User: This site on a CENP-V/GFA domain-containing protein from Apiospora mixes greasy side chains, acidic groups and exposed backbone. How can a helical minibinder cover the first while satisfying the other two?

Target: MSNTPLPHRAASCLCGAIRINVTGAPLSTYLCHCRACQKACGVVFSSNAAYQADHVQITFPKGDDPSSVLRTFEDDKSSDSGTVILRTFCAVCGSRLTTQRLGSPDRLVLAVGLFAGDEGRQADMKPTSEYFCVNRAAWLGEVEGGITRLDKMV

Starting binder: NERTEEELRGDPAYRRQKRREKRQQLAYIRYMARPTFKLLRRLLRKAKARASRRRVLRYARKAARSVRRARRRALAMN

Predicted structure:
């Protein structure tokens, strides 16, 4: 048993109403070019870090009740499998916070852009794969070193 | 001059902050459980085939275990 605590990272939404603390490294890191990510986040692609759900702590530094600052969109139309995706964001500032598939409650996906400063740029946050590359912007260069390209996400 | 986590555990203000964060994490877990189980209940009502009902119940058991694990971890926070 280690007496040294696992690494911690902190993220927040734009307005600071929601703070996210994670323990340890992500289970996976990836880019997503699917149209749902493009529309839901207003981005050309999303940058994602998946964590074990119980390694993620969500707190509210301004003292807000979660129901007043969180909104969850139940996306039942974006998945090829028909799986519902719960897309949770800050109701105050719009920051995308988490996504979670209904059948995978132990896995929680965070937007890497929520991590301030150097925490989102550290080596273990570099994507190792990218999905839905048929929608990849033609002007977008490759990730340095090359990463695995996939057509779909299971 | 940042203090170690062990030194901070003796600080009453730090301990009050950690208790607040624990309550907030528990509140977040409750918030997320609502849409999850609402959707699972709806899917169970719609499932007509035995295999479909079993799949939804399997998802519900996985979700319940995940909620229990998250609560245990949150309650262990100092």
């Amino acid at each position: 048993m280690s007496n040294t605590p696992l690494p911690h990272r902190a993220a927040s939404c734009l307005c600071g109403a929601i703070r996210i603390n994670v323990t340890g490294a992500p289970l996976s890191t990836y880019l997503c070019h699917c149209r749902a990510c493009q529309k839901a986040c207003g981005v050309v692609f999303s940058s994602n870090a998946a964590y074990q759900a119980d390694h993620v702590q969500i707190t509210f530094p301004k003292g807000d009740d979660p129901s007043s600052v969180l909104r969850t969109f139940e996306d039942d139309k974006s998945s090829d499998s028909g799986t519902v995706i719960l897309r949770t964001f800050c109701a105050v500032c719009g920051s995308r916070l988490t996504t979670q598939r209904l059948g995978s409650p132990d896995r929680l996906v965070l937007a890497v852009g929520l991590f301030a400063g150097d925490e989102g740029r550290q080596a273990d946050m570099k994507p190792t794969s990218e999905y839905f590359c048929v929608n990849r912007a033609a002007w977008l260069g490759e990730v340095e070193g090359g990463i695995t390209r996939l057509d779909k996400m299971v | 001059n940042e203090r170690t986590e062990e030194e901070l555990r003796g600080d009453p203000a730090y301990r009050r902050q950690k208790r607040r964060e624990k309550r907030q994490q528990l509140a977040y877990i409750r918030y997320m459980a609502r849409p999850t189980f609402k959707l699972l209940r709806r899917l169970l009502r719609k499932a007509k085939a035995r295999a479909s009902r079993r799949r939804v119940l399997r998802y519900a058991r996985k979700a319940a275990r995940s909620v229990r694990r998250a609560r245990r971890r949150a309650l262990a926070m100092n």

Reply: It has to match each patch, since burying a polar group without a partner costs energy. The binder's second helix lies along target residues including Ile58, Phe60 and Leu70, while its third faces the loop from Leu102 to Asp106 and reaches Asp54. All structures and outcomes here are computed, and none has been measured.

User: Binder Lys62, in the third helix, hydrogen-bonds to the backbone of target Gly103 and rests on Pro105. Does Lys62→Glu sacrifice binding strength?

Reply: Yes, predicted strength falls, so the starting design stays. Glutamate loses the hydrogen bond and only grazes Pro105. Its negative charge may be unwelcome near target Asp106.

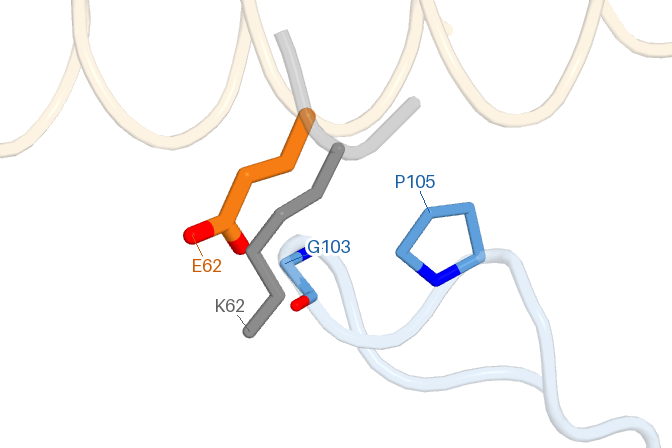
Lys62→Glu beside target Gly103 and Pro105, with the old side chain gray, the new one orange and target residues blue. Dashes in these pictures mark polar contacts in a single prediction; the discussion ignores those that don't recur across predictions.

User: Next door, Ala63 only brushes target Pro105. Would Ala63→His tighten or loosen the grip?

Reply: Tighten it, by prediction, making this mutant the best design so far. Histidine lies against target Leu102 and Pro105 and hydrogen-bonds to the Gly103 backbone. Its ring probably fills space that alanine leaves empty, outweighing a few contacts lost elsewhere.

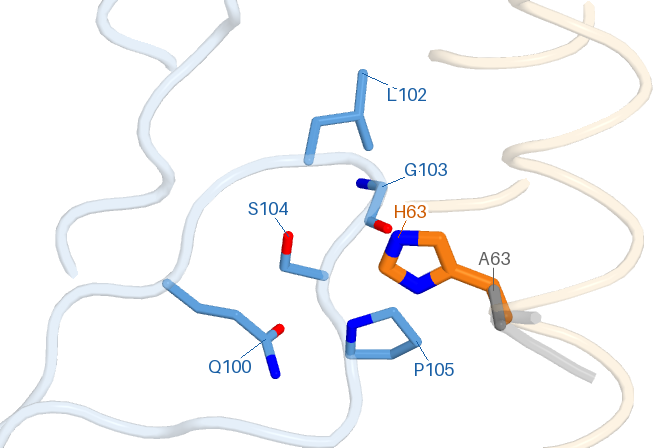
Ala63→His beside target Leu102, Gly103 and Pro105.

User: With His63 in place, Gln25 in the second helix touches target Gln57 and hydrogen-bonds to the Ile58 backbone, while Lys62 touches Pro105. Could Gln25→His with Lys62→Ala cost the binder some grip?

Reply: No, the modelled grip tightens, and both mutations join the best design so far. His25 hydrogen-bonds to the backbone of target Val56 as well as Ile58, and Ala62 still meets Pro105. Better pairing with that strand may help, but neither mutation can be credited alone.

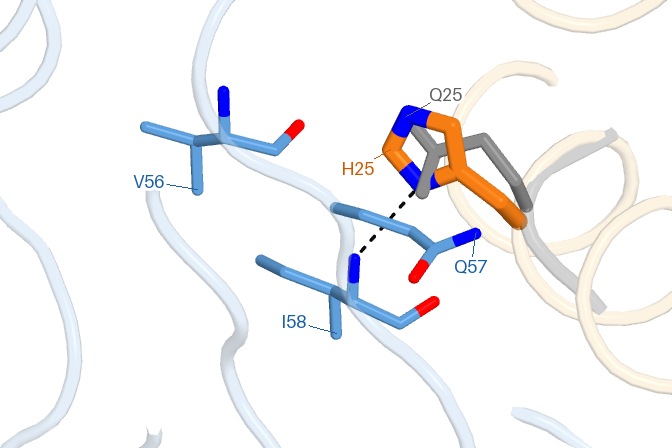
Gln25→His beside target Val56, Gln57 and Ile58.

User: Glu21, in the second helix, leans on target Thr59. In which direction does Glu21→Ala push binding?

Reply: Steeply downward in the prediction. Alanine scarcely reaches target Gln57 or Thr59, and farther away the binder loses contacts with Leu102 and its salt bridge to Glu74. Glutamate's long, polar side chain may help seat the whole helix.

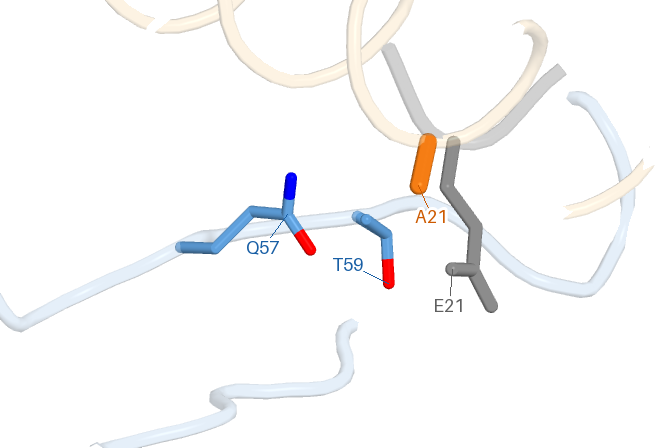
Glu21→Ala beside target Gln57 and Thr59.

User: Tyr59, in the third helix, covers target Leu102 and Gly103. Does Tyr59→Phe sacrifice strength?

Reply: Yes, a great deal of predicted strength. Phenylalanine makes no lasting target contact, and binder Leu39 and Leu40 come off Leu102 too. Only a hydroxyl is removed, so that group seems to help position the ring, although no hydrogen bond to the target explains it.

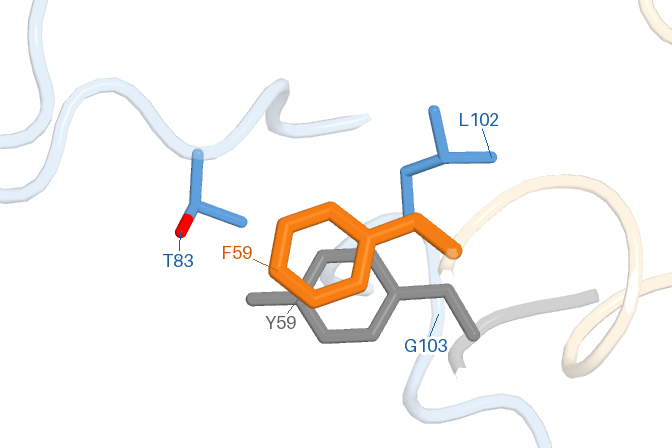
Tyr59→Phe near target Thr83, Leu102 and Gly103.

User: Further along, Arg69 forms a salt bridge with target Asp106, and Arg73 lies against Asp54, hydrogen-bonding to its backbone. Would Arg69→Glu with Arg73→Glu tighten or loosen the grip?

Reply: Loosen it greatly, as modelled. Glu69 finds no stable partner, and Glu73 puts a negative charge beside target Asp54. Repulsion from this acidic patch is the likely cause, though each mutation's share is unknown.

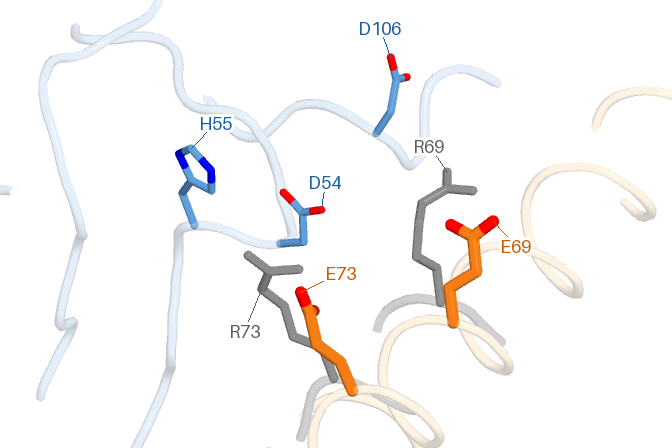
Arg69→Glu and Arg73→Glu near target Asp54, His55 and Asp106.

User: Ser66, in the same helix, touches target Pro105 and hydrogen-bonds to its backbone and to Asp106. Could Ser66→Leu cost some grip?

Reply: Yes, the computed grip loosens sharply. Leucine still touches Pro105, but serine's hydrogen bonds go, as do binder Arg69's salt bridge and Arg73's hydrogen bond. Leucine may be too long for the gap, levering the helix away.

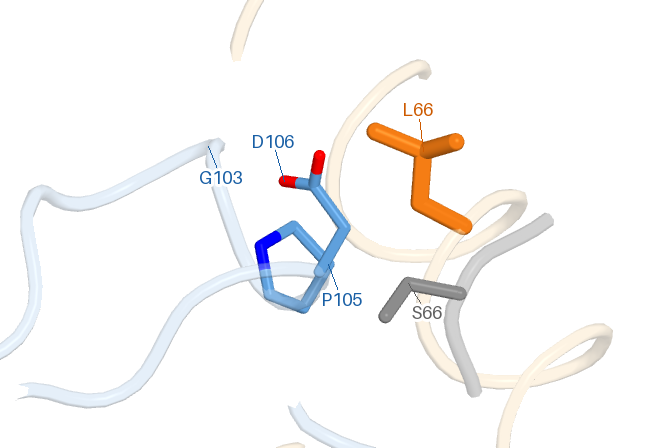
Ser66→Leu beside target Pro105 and Asp106.

User: Leu39, in the second helix, contacts target Glu74, Val84 and Leu102, and Arg69 pairs with Asp106. In which direction does Leu39→Phe with Arg69→Lys push binding?

Reply: Downward, according to the prediction. Phe39 keeps Val84 and Leu102 but loses Glu74, while Lys69 hardly reaches Asp106. Either the bulkier ring or the missing salt bridge could be responsible. Keeping a positive charge does not guarantee keeping its pairing.

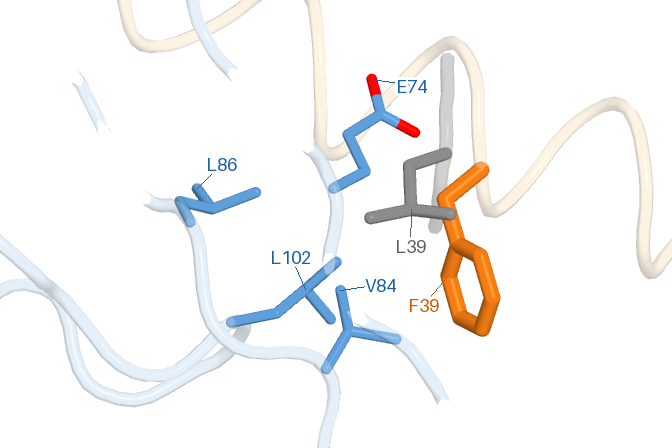
Leu39→Phe among target Glu74, Val84, Leu86 and Leu102.

User: Tyr28, in the second helix, sits against target Ile58, Phe60 and Leu70. Does Tyr28→Ile sacrifice strength?

Reply: Yes, the predicted loss is large. The mutant cannot be placed on the target with confidence, so its contacts are uncertain. A broad aromatic ring probably spans this hydrophobic patch in a way that a short, branched side chain cannot.

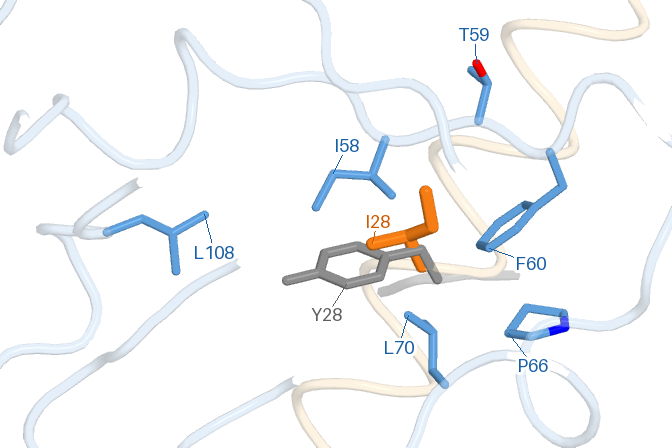
Tyr28→Ile laid onto the earlier design's pose, near target Ile58, Phe60 and Leu70.

User: Leu39 touches target Glu74, Val84 and Leu102, and its neighbor Leu40 also touches Leu102. Would Leu39→Lys with Leu40→Phe tighten or loosen the grip?

Reply: The model has it loosening considerably. Lys39 keeps only Glu74, without forming a salt bridge, while Phe40 stays on Leu102. Losing hydrophobic cover is a plausible cause, but the larger ring could also contribute.

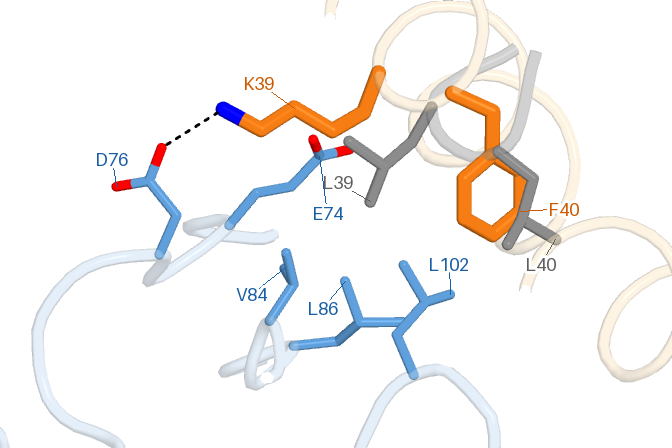
Leu39→Lys and Leu40→Phe near target Glu74, Val84 and Leu102.

User: Could Leu40→Met alone, at that same contact with target Leu102, cost some grip?

Reply: Yes, the predicted grip loosens. Methionine touches Leu102 just as leucine does, so the contacts don't explain it. Perhaps its more flexible chain fits less snugly.

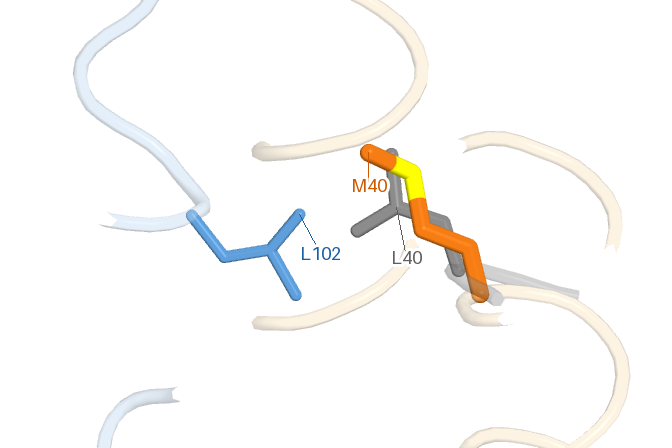
Leu40→Met beside target Leu102.

User: Arg73 rests on target Asp54 and hydrogen-bonds to its backbone. In which direction does Arg73→His push binding?

Reply: Nowhere; predicted binding stays about level, and the best design so far keeps arginine. Histidine makes both the same contacts with Asp54. This suggests that a hydrogen-bond donor can serve here without a full positive charge.

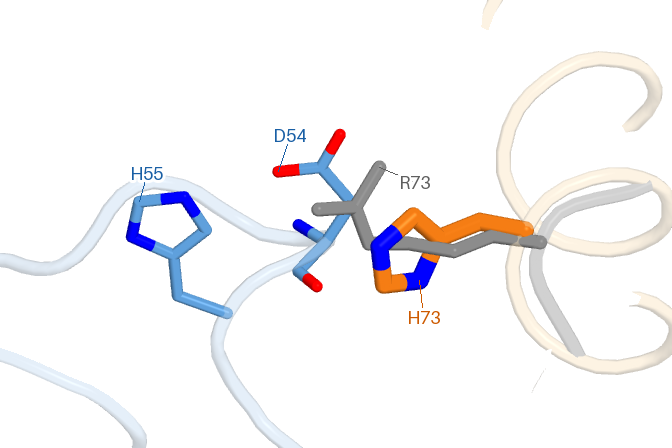
Arg73→His beside target Asp54 and His55.

User: Gln24, in the second helix, touches target Thr59 and Phe60 and hydrogen-bonds to the Phe60 backbone. Does Gln24→Leu sacrifice strength?

Reply: Yes, computed strength drops. Leucine touches Phe60 and Gly63 but cannot make the hydrogen bond, and binder His25 loses its bond to target Val56. This stretch of exposed backbone apparently favors polar partners.

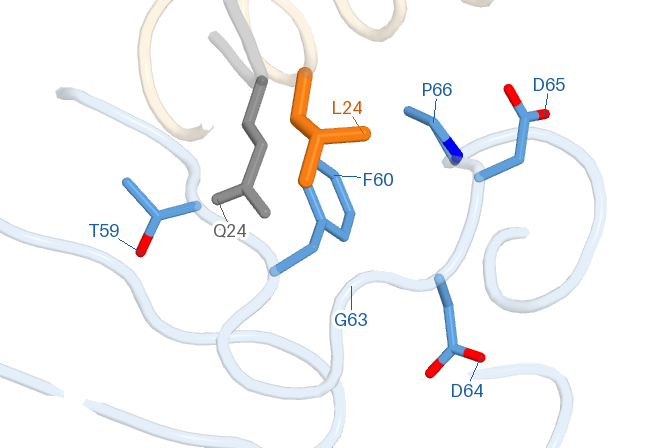
Gln24→Leu near target Thr59, Phe60 and Gly63.

User: Return to Glu21 and its contact with target Thr59. Would Glu21→Ile tighten or loosen the grip?

Reply: Loosen it markedly, in the prediction. Isoleucine still touches Thr59, so the contacts offer little explanation. Taken with the alanine mutant, this hints that glutamate's charge or polarity matters beyond simply reaching the threonine.

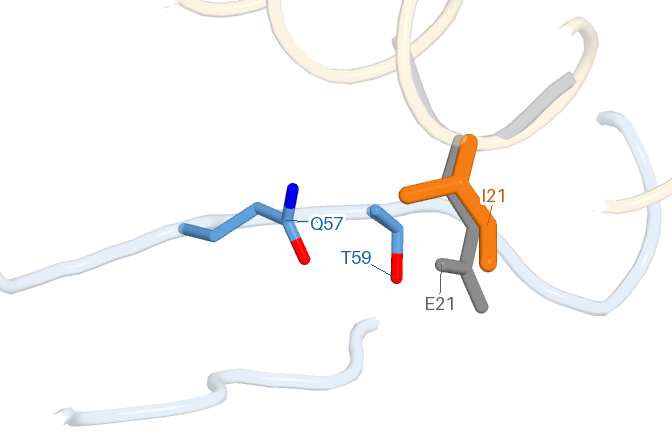
Glu21→Ile beside target Gln57 and Thr59.

User: Ser66 has its hydrogen bonds to target Asp106 and the Pro105 backbone. Could Ser66→Val cost some grip?

Reply: No, the modelled grip tightens, and Val66 is carried into the best design so far. Valine gives up both hydrogen bonds but nestles against Pro105 and Asp106. Since leucine also lacks those bonds, size probably separates them: valine fills the gap without crowding it.

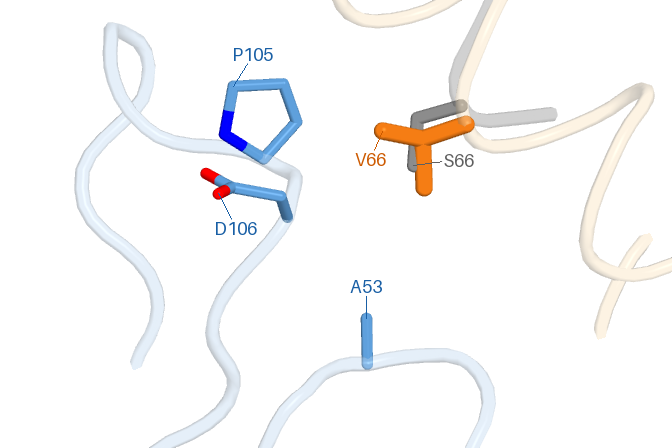
Ser66→Val near target Ala53, Pro105 and Asp106.

User: In that design Tyr59 still lies over target Leu102 and Gly103. In which direction does Tyr59→Asp push binding?

Reply: Far downward, by prediction. Aspartate touches only Gly103, and binder His63 loses a hydrogen bond it now makes to the Leu102 backbone. Neither a plain ring nor a small polar group replaces tyrosine, so its ring and hydroxyl probably both matter.

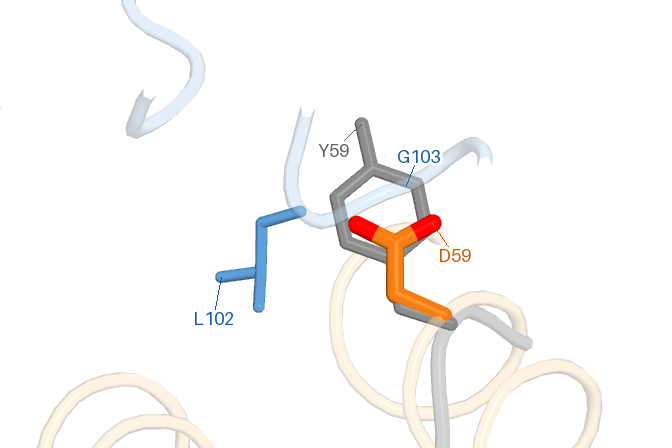
Tyr59→Asp beside target Leu102 and Gly103.

User: Ala70, in the third helix, just grazes target Asp54. Does Ala70→Leu sacrifice strength?

Reply: No, predicted strength is roughly preserved, but without a clear gain alanine stays. Leucine settles against target Ala53 and Asp54. Covering a partly charged surface with a greasy group may earn little.

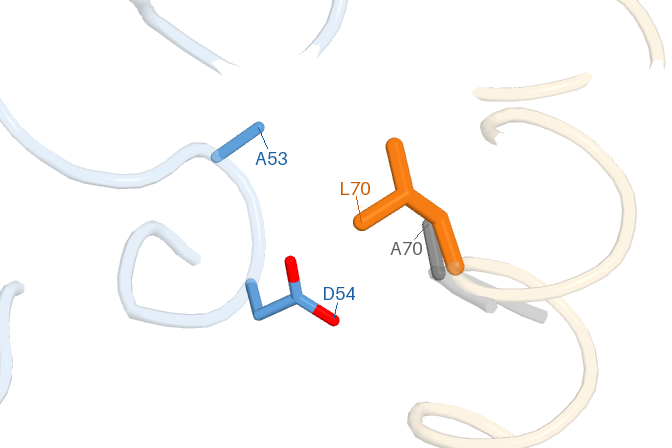
Ala70→Leu beside target Ala53 and Asp54.

User: Leu43, in the second helix, makes only glancing contact with target Leu102. Would Leu43→Lys tighten or loosen the grip?

Reply: Loosen it a great deal, as computed. Lysine has no consistent target contact, binder Leu40 leaves Leu102, and Leu39 and Arg42 lose target Glu74, although Lys38 gains a salt bridge to it. Leu43 may support the hydrophobic cluster that holds these neighbors in position.

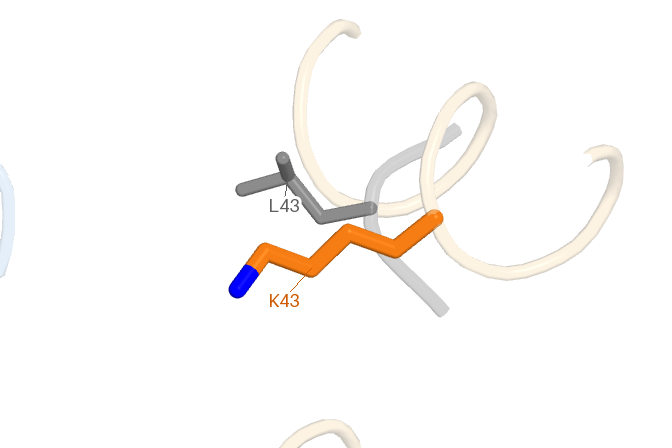
Leu43→Lys with the old binder laid onto the new pose, and no target residue close enough to draw.

User: Which design comes out best overall?

Reply: The one combining Gln25→His, Lys62→Ala, Ala63→His and Ser66→Val. It is predicted to bind far better than the start, and its interface is modelled with confidence.

Final binder: NERTEEELRGDPAYRRQKRREKRQHLAYIRYMARPTFKLLRRLLRKAKARASRRRVLRYARAHARVVRRARRRALAMN

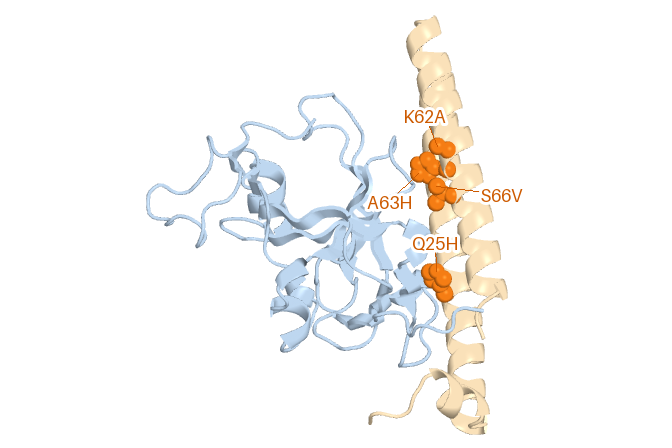
The whole final complex, with the target pale blue, the binder pale orange and side chains that differ from the start as orange spheres.

User: What does this target want from a binder?

Reply: Along the second helix, the predictions favor an aromatic anchor, Tyr28, on target Ile58, Phe60 and Leu70, with binder Tyr31 alongside on Pro66 and Leu70. Nearby they favor polar side chains: binder Glu21 at target Thr59, and Gln24 and His25 hydrogen-bonding to the backbone from Val56 to Phe60.

Around the target's Leu102 loop, they favor leucines at binder positions 39, 40 and 43, tyrosine at 59, histidine at 63 and compact valine at 66, with alanine sufficient at 62. The target's acidic groups suit positive or hydrogen-bonding partners. Binder Arg42 pairs with Glu74, Arg69 pairs with Asp54 in the final model rather than Asp106, and arginine or histidine serves at 73.

The predictions argue against acids facing the target's aspartates, lysines in the leucine cluster, greasy replacements at binder positions 21 and 24, a side chain as long as leucine at 66, and giving up either Tyr28 or Tyr59.